Mutations in a minibinder designed against human bromodomain adjacent to zinc finger domain protein 2A

Target sequence: GSGSGDVMRRRIATPEEVRLPLQHGWRREVRIKKGSHRWQGETWYYGPCGKRMKQFPEVIKYLSRNVVHSVRREHFSFSPRMPVGDFFEERDTPEGLQWVQLSAEEIPSRIQAITGKRG

Starting binder sequence: MSEAEREYLALKAAHKRLLRALDEAKDRVRAEVGPIDPELAKELLQDISNAQNEAHRNHFNLVVEIAERGGISISDLESLQ

Computed backbone of the complex, before any changes:
Amino acid sequence: GSGSGDVMRRRIATPEEVRLPLQHGWRREVRIKKGSHRWQGETWYYGPCGKRMKQFPEVIKYLSRNVVHSVRREHFSFSPRMPVGDFFEERDTPEGLQWVQLSAEEIPSRIQAITGKRG
Amino acid sequence: MSEAEREYLALKAAHKRLLRALDEAKDRVRAEVGPIDPELAKELLQDISNAQNEAHRNHFNLVVEIAERGGISISDLESLQ
């Protein structure tokens, strides 16, 4: 069936789906920084071999060349708003400007900041 | 050619047009914002890159839907010209 309801209920990635690759040797990192005008986030994946992938087509190509059971294209999201993996924030620390890993409690507020919502 | 194959080719063409428009937007940001405000340009380029990644994900979800409705494998659809 192809009704407007089906389009409106188009599948959105869930955190459970996005966690699956991490169970198979992949890593997901979100790098967050406050730019001169607003907060920014960038998502990177690292495959089991350590290859860094910054764009979805790179993941698709990797999967086509590397048979990985259970891990498919629908298990990946480059959205910095997806709360999966390791989140890092660029901060000014006593040791200078450093990437600091965020705790689970810190992540929701940073996702909200990337989205641009006030309060 | 099946209906699913026609739908896929139309989707593929639309996806390519969208990605091309986003690439053109990146080019304009580099040309027009970059010289004036390099930090803003970096921020805008990252926003567009995030949008391109979302466009790719949405595209693949739609390909799955077409394949399921048409009873054809994703591999066979994606091999069409």

All structures and binding outcomes described here are computer predictions, not experimental measurements.

Trial 1. Q46N, H56W, R57F and E65Q, all in binder helix 2, are together predicted to improve binding greatly. W56 lies against target F56 and P57, as the histidine did, but offers a larger nonpolar face. F57 gives up the arginine's hydrogen bond to the backbone of target F76 and lies among target R11, A13, F56 and F76, a largely hydrophobic setting that suits an aromatic ring. N46 leaves target E42 for Q40 and a hydrogen bond to the G41 backbone. Q65 bonds to the backbone of target R9, whereas the glutamate only grazed R10. Binder D47 loses a hydrogen bond to target Q40. The gain cannot be assigned to any one mutation, and all four enter the parent sequence.

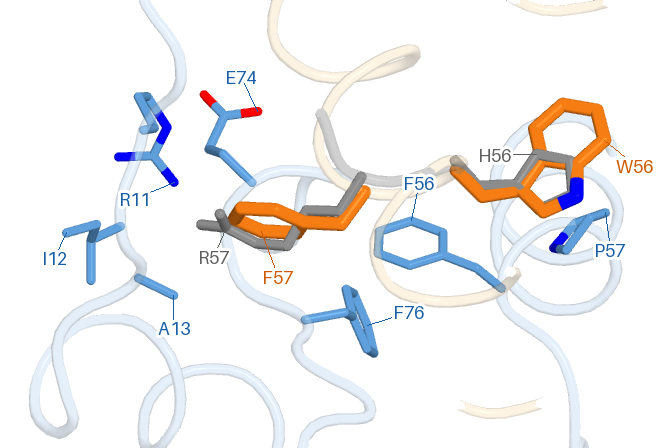
R57F and H56W near target R11, A13, F56, P57 and F76, with old side chains in gray, new ones in orange and target residues in blue. In every panel, a dashed line is a polar contact in that particular model; the text follows the consensus of the predictions, so the two can differ.

Trial 2. E3L, E43M, L44A and N50R are predicted to impair binding severely. The variant cannot be placed reliably on the target, so only the former contacts offer clues. Binder E43 hydrogen-bonded to the backbone of target S36 and H37, N50 to that of G41, and E3, in helix 1, to that of G1. Leucine and methionine side chains are poor substitutes for such polar groups, and arginine is much longer than asparagine. Binder L44 had only marginal contact with target R38. The parent sequence is retained.

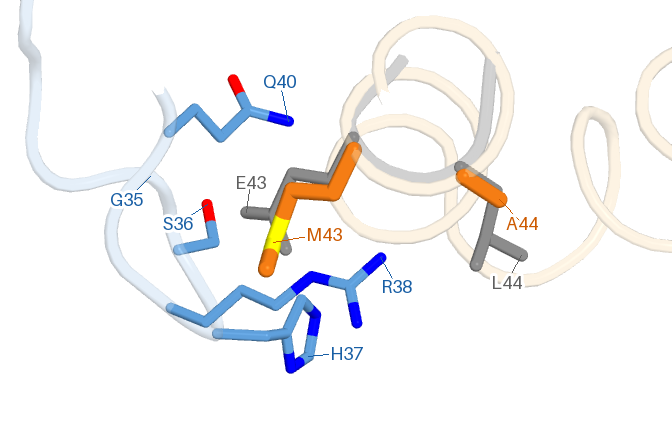
E43M and L44A, overlaid on the parent pose, near target G35, S36, H37, R38 and Q40.

Trial 3. V64D, in helix 2, is predicted to improve binding. The valine rested against target R73, and the aspartate forms a salt bridge with it. This charge pairing probably outweighs the repulsion from nearby target E74. Elsewhere, binder E43 gains a hydrogen bond to target S36, and binder D37 loses one to target H37. V64D joins the parent sequence.

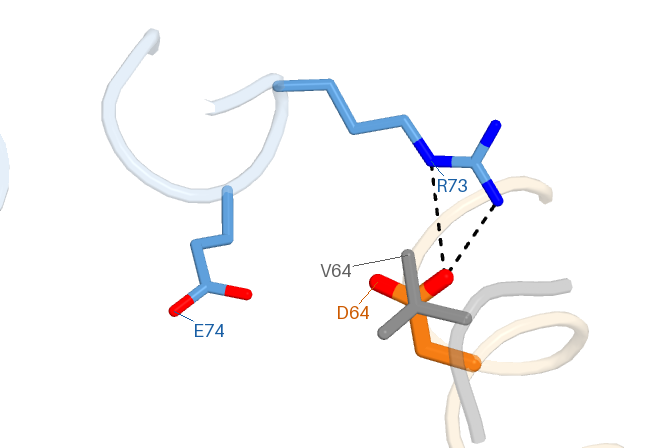
V64D beside target R73 and E74.

Trial 4. With L77E, in helix 3, predicted binding is essentially unchanged. The leucine had no consistent contact, while the glutamate reaches target S64 and hydrogen-bonds to it. Binder D76 also comes against target I60 and R73 and forms a salt bridge with the arginine. However, binder E78 loses its own bridge to R73, and binder N58 leaves target R10. The gains and losses appear to cancel, and the mutation is not kept.

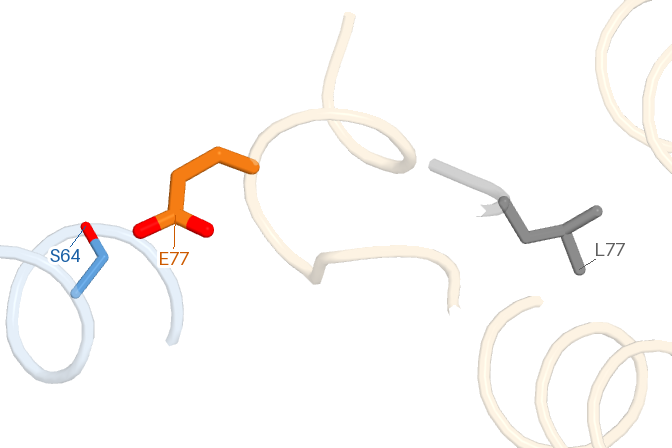
L77E beside target S64, with the parent binder overlaid on the new pose.

Trial 5. The combination E43Q, Q65E, R69F and I74G is predicted to impair binding strongly. Q43 keeps a hydrogen bond to target S36 but loses the glutamate's bonds to the backbone of S36 and H37. E65 preserves the bond to the target R9 backbone. F69 does not maintain the arginine's contact with target M8. G74 removes a side chain that only brushed target R73, although glycine may also loosen helix 3. A hydrogen bond to target Q40 passes from binder N46 to D47, and binder N58 leaves target R10. Several losses could contribute, and the parent sequence stands.

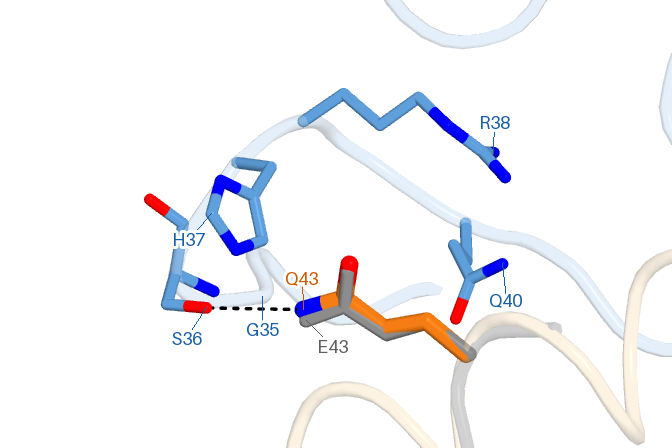
E43Q near target G35, S36, H37, R38 and Q40.

Trial 6. E43S, D47N, F57L and I66V together bring a large predicted impairment of binding. No dependable model of the complex emerges. In the parent sequence, E43 bonds to the target loop at S36 and H37, D47 pairs with target R38, F57 covers target A13 and F56, and I66 meets target M8. The replacements shorten three of these side chains and neutralize D47, plausibly weakening several anchors along helix 2 at once. None is adopted.

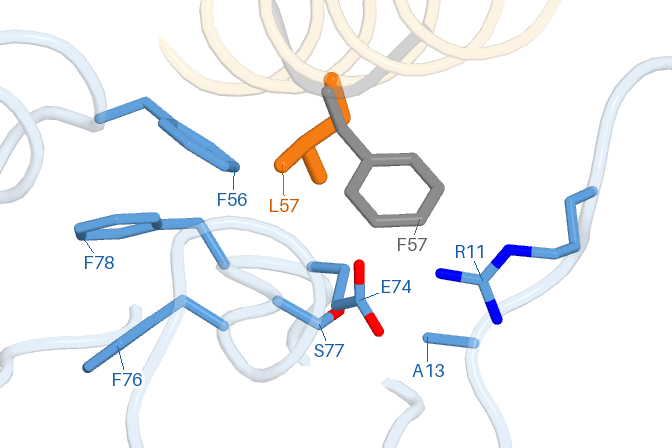
F57L, overlaid on the parent pose, near target R11, A13, F56, F76 and F78.

Trial 7. For E39W, F57L, N61F and R69F, binding is predicted to be greatly impaired. L57 still touches target F56 but no longer reaches A13, and F69 exchanges the arginine's contact with target M8 for a slight one with V7. The other two mutations add contact: W39 settles against target S36, and F61 extends from target R11 to R10 and E74. These rings meet polar and charged residues, which may offer little compensation for the lost packing. The variant is set aside.

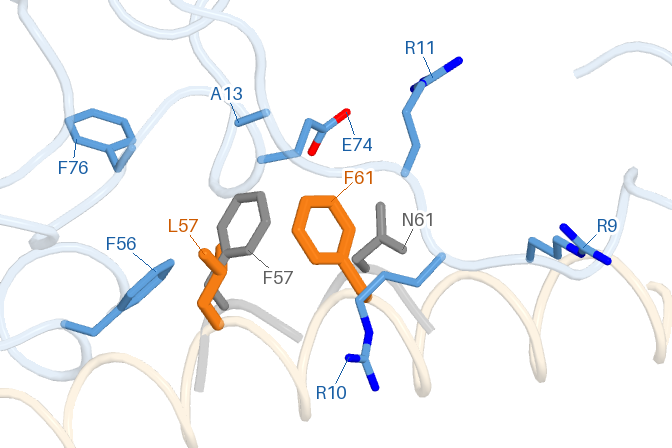
F57L and N61F near target R10, R11, A13, F56 and E74.

Trial 8. L40E, D47E, F57Y and V63T leave predicted binding about the same. Binder E40 lies against target H37, as the leucine did. E47 maintains the salt bridge to target R38 and adds a hydrogen bond to Q40. Y57 preserves the aromatic contact with target A13 and F56 and also bonds to the A13 backbone. T63, like the valine, is at the very edge of target R73. The main interactions survive, which probably explains the tolerance, but the added bonds bring no net advantage and the parent sequence is unchanged.

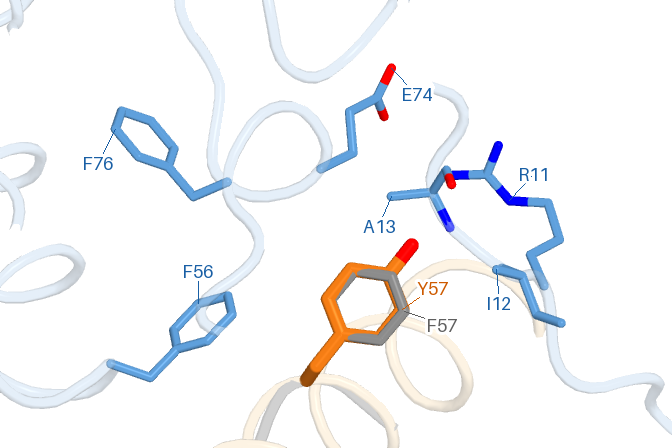
F57Y near target R11, I12, A13, F56 and F76.

Trial 9. A severe impairment of binding is predicted for L40A, F57V, F60L and I66E. The variant's position on the target is uncertain. In the parent sequence, F57 and F60 both lie against target F56, with F60 also reaching target I60 and R73, so smaller aliphatic residues would probably leave this patch poorly covered. L40A also trims the side chain facing target H37, and I66E puts a charge where isoleucine met target M8. All four are discarded.

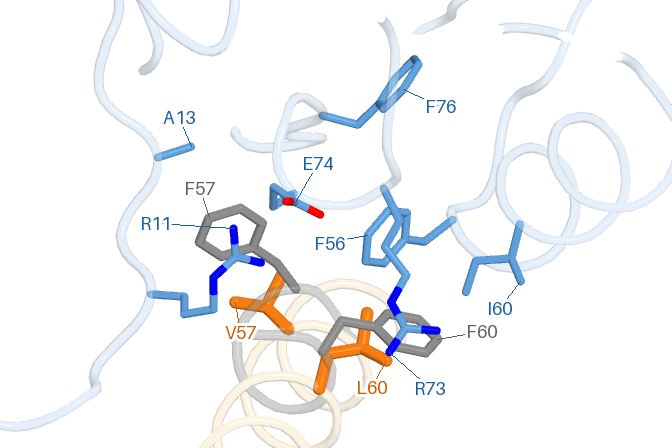
F60L and F57V near target A13, F56, I60, R73 and F76.

Trial 10. D47Y alone is predicted to impair binding greatly. The aspartate formed a salt bridge with target R38, and the tyrosine variant yields no trustworthy bound structure. Loss of the charge pair is a likely cause, although the bulk of the ring may also matter. Aspartate stays at binder position 47.

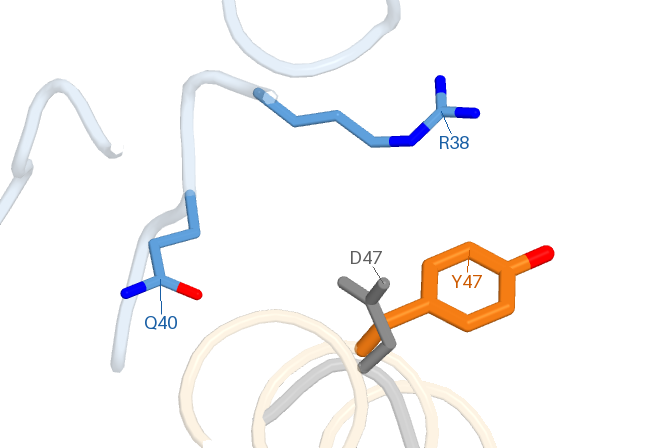
D47Y beside target R38 and Q40.

Trial 11. Together, L44F, D47E, E54D and F60M are predicted to impair binding by a wide margin. Here E47 only skims target R38 and Q40, without the salt bridge it made in trial 8. M60 contacts the same target residues as the phenylalanine, F56, I60 and R73, but lacks its flat, rigid face. Binder position 44 has no lasting contact before or after, position 54 remains peripheral, and binder N58 loses touch with target R10. The missing bridge and the missing ring are both plausible causes. The parent sequence is kept.

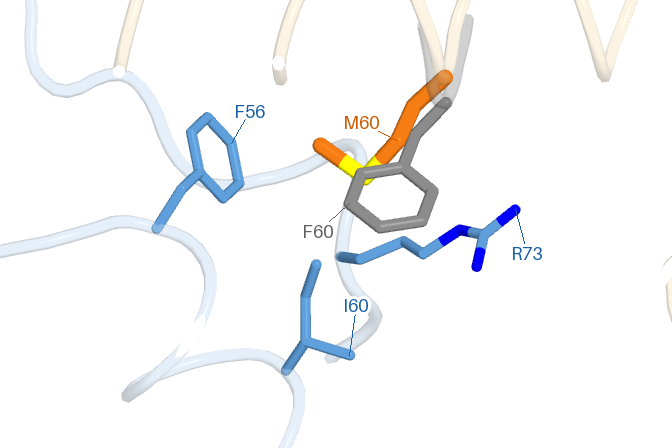
F60M near target F56, I60 and R73.

Trial 12. The single mutation E43L is predicted to impair binding. The glutamate lay against target G35 and Q40 and hydrogen-bonded to S36 and the backbone of S36 and H37. Leucine cannot make these bonds and rests against target R38 instead. Binder N46 also loses its bond to target Q40, while binder F57 gains contact with target R11. The result suggests that this loop is better held by hydrogen bonds than by nonpolar contact, and E43 is retained.

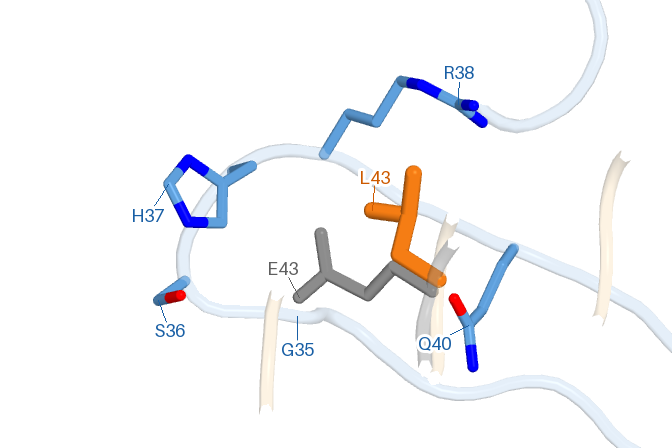
E43L near target G35, S36, H37, R38 and Q40.

Trial 13. E43D, N61R, L62M and I74M are predicted to impair binding sharply. The shorter D43 keeps the bonds to target S36 but not the one to the H37 backbone. R61 moves from target R11 to A13 and E74, forming a salt bridge with target E17 and a hydrogen bond to the E74 backbone. M62 loses the leucine's contact with target M8, and M74 remains marginal. Binder D64 also loses its bridge to target R73, and Q65 its bond to the target R9 backbone. The new interactions of R61 may come at the expense of these neighbors, and the variant is not carried forward.

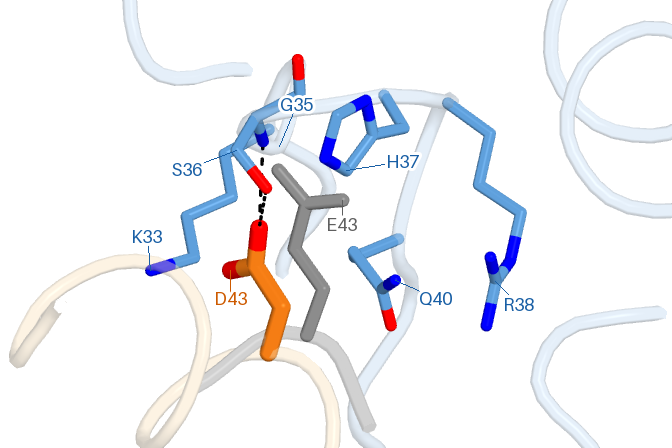
E43D near target K33, G35, S36, H37, R38 and Q40.

Trial 14. With N46T, F57I, N61Y and E78D, predicted binding is heavily impaired. The modelled placement is too uncertain for new contacts to be read. T46 lacks the amide that bonded to target Q40 and G41, and I57 lacks the ring that covered target A13 and F56. Y61 adds bulk beside target R11, and D78 shortens the helix 3 side chain that paired with target R73. Any of these could contribute, and none is kept.

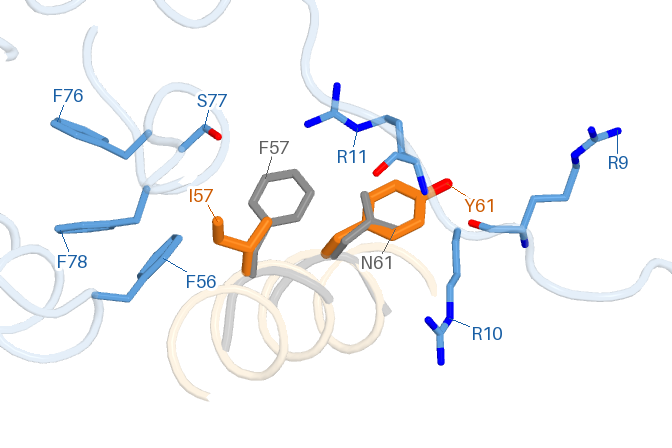
F57I and N61Y, overlaid on the parent pose, near target R10, R11, F56 and F76.

Trial 15. D47E, F57Q, N61D and A67V are predicted to impair binding drastically. E47 maintains the salt bridge to target R38, D61 adds a hydrogen bond to the target R11 backbone, and V67, like the alanine, makes no regular contact. Q57 stays against target F56 and bonds to the F76 backbone, much as the starting arginine did, but leaves A13. Binder E78 loses its bridge to target R73. Loss of the aromatic ring at position 57 is a plausible cause, though it is not tested alone. The parent sequence remains in place.

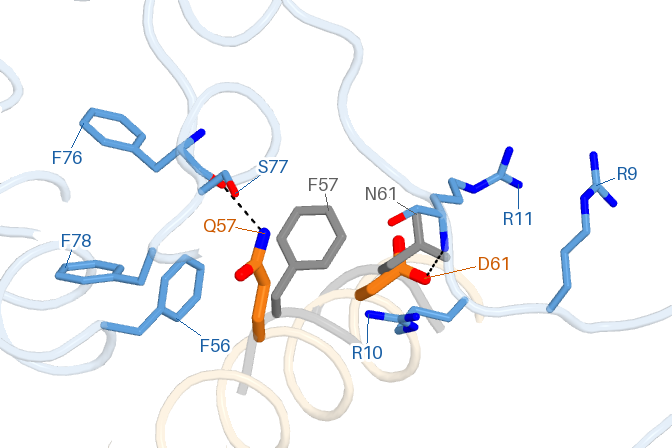
F57Q and N61D near target R10, R11, F56 and F76.

Trial 16. D47Q, on its own, is predicted to impair binding severely. The neutral amide cannot reproduce the aspartate's salt bridge with target R38, and no reliable complex is obtained. Glutamate, of similar size, is tolerated in trial 8, and tyrosine is not in trial 10, so the negative charge appears to be what this position needs. The mutation is rejected.

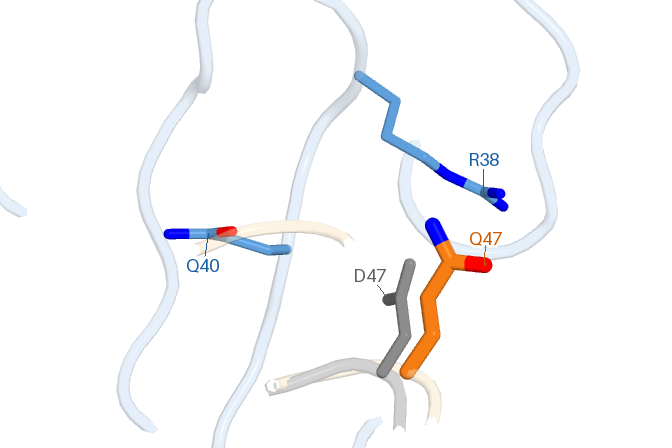
D47Q beside target R38 and Q40.

The best design is that of trial 3, carrying Q46N, H56W, R57F, V64D and E65Q. Its modelled interface is confident, and it is predicted to bind far better than the starting design.

Final binder sequence: MSEAEREYLALKAAHKRLLRALDEAKDRVRAEVGPIDPELAKELLNDISNAQNEAWFNHFNLVDQIAERGGISISDLESLQ

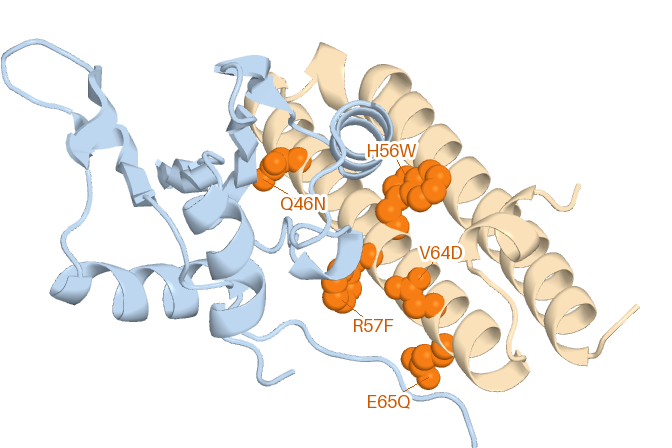
The final complex, with the target in pale blue, the binder in pale orange and side chains that differ from the start as orange spheres.

The predictions favor a binder that presents helix 2 to the target, with an aromatic center flanked by polar anchors. At the center, binder W56, F57 and F60 surround target F56 and reach P57, A13 and I60. Tyrosine appears acceptable at binder position 57. Every variant that removes the ring at 57 or 60 fares much worse, although always alongside other mutations.

The single mutations give the clearest guidance. Binder position 47 favors an acid facing target R38, with aspartate keeping the bridge more consistently than glutamate. Position 64 favors aspartate over valine beside target R73, and position 43 favors glutamate over leucine for hydrogen bonding to target S36 and H37. With less direct evidence, the models also support amides at binder positions 46, 50, 53 and 65 for bonding to the target backbone, E78 against target R73, and L62, I66 and R69 around target M8. They argue against neutralizing D47, making position 43 nonpolar, shrinking the aromatic center, or adding contacts at the cost of existing ones.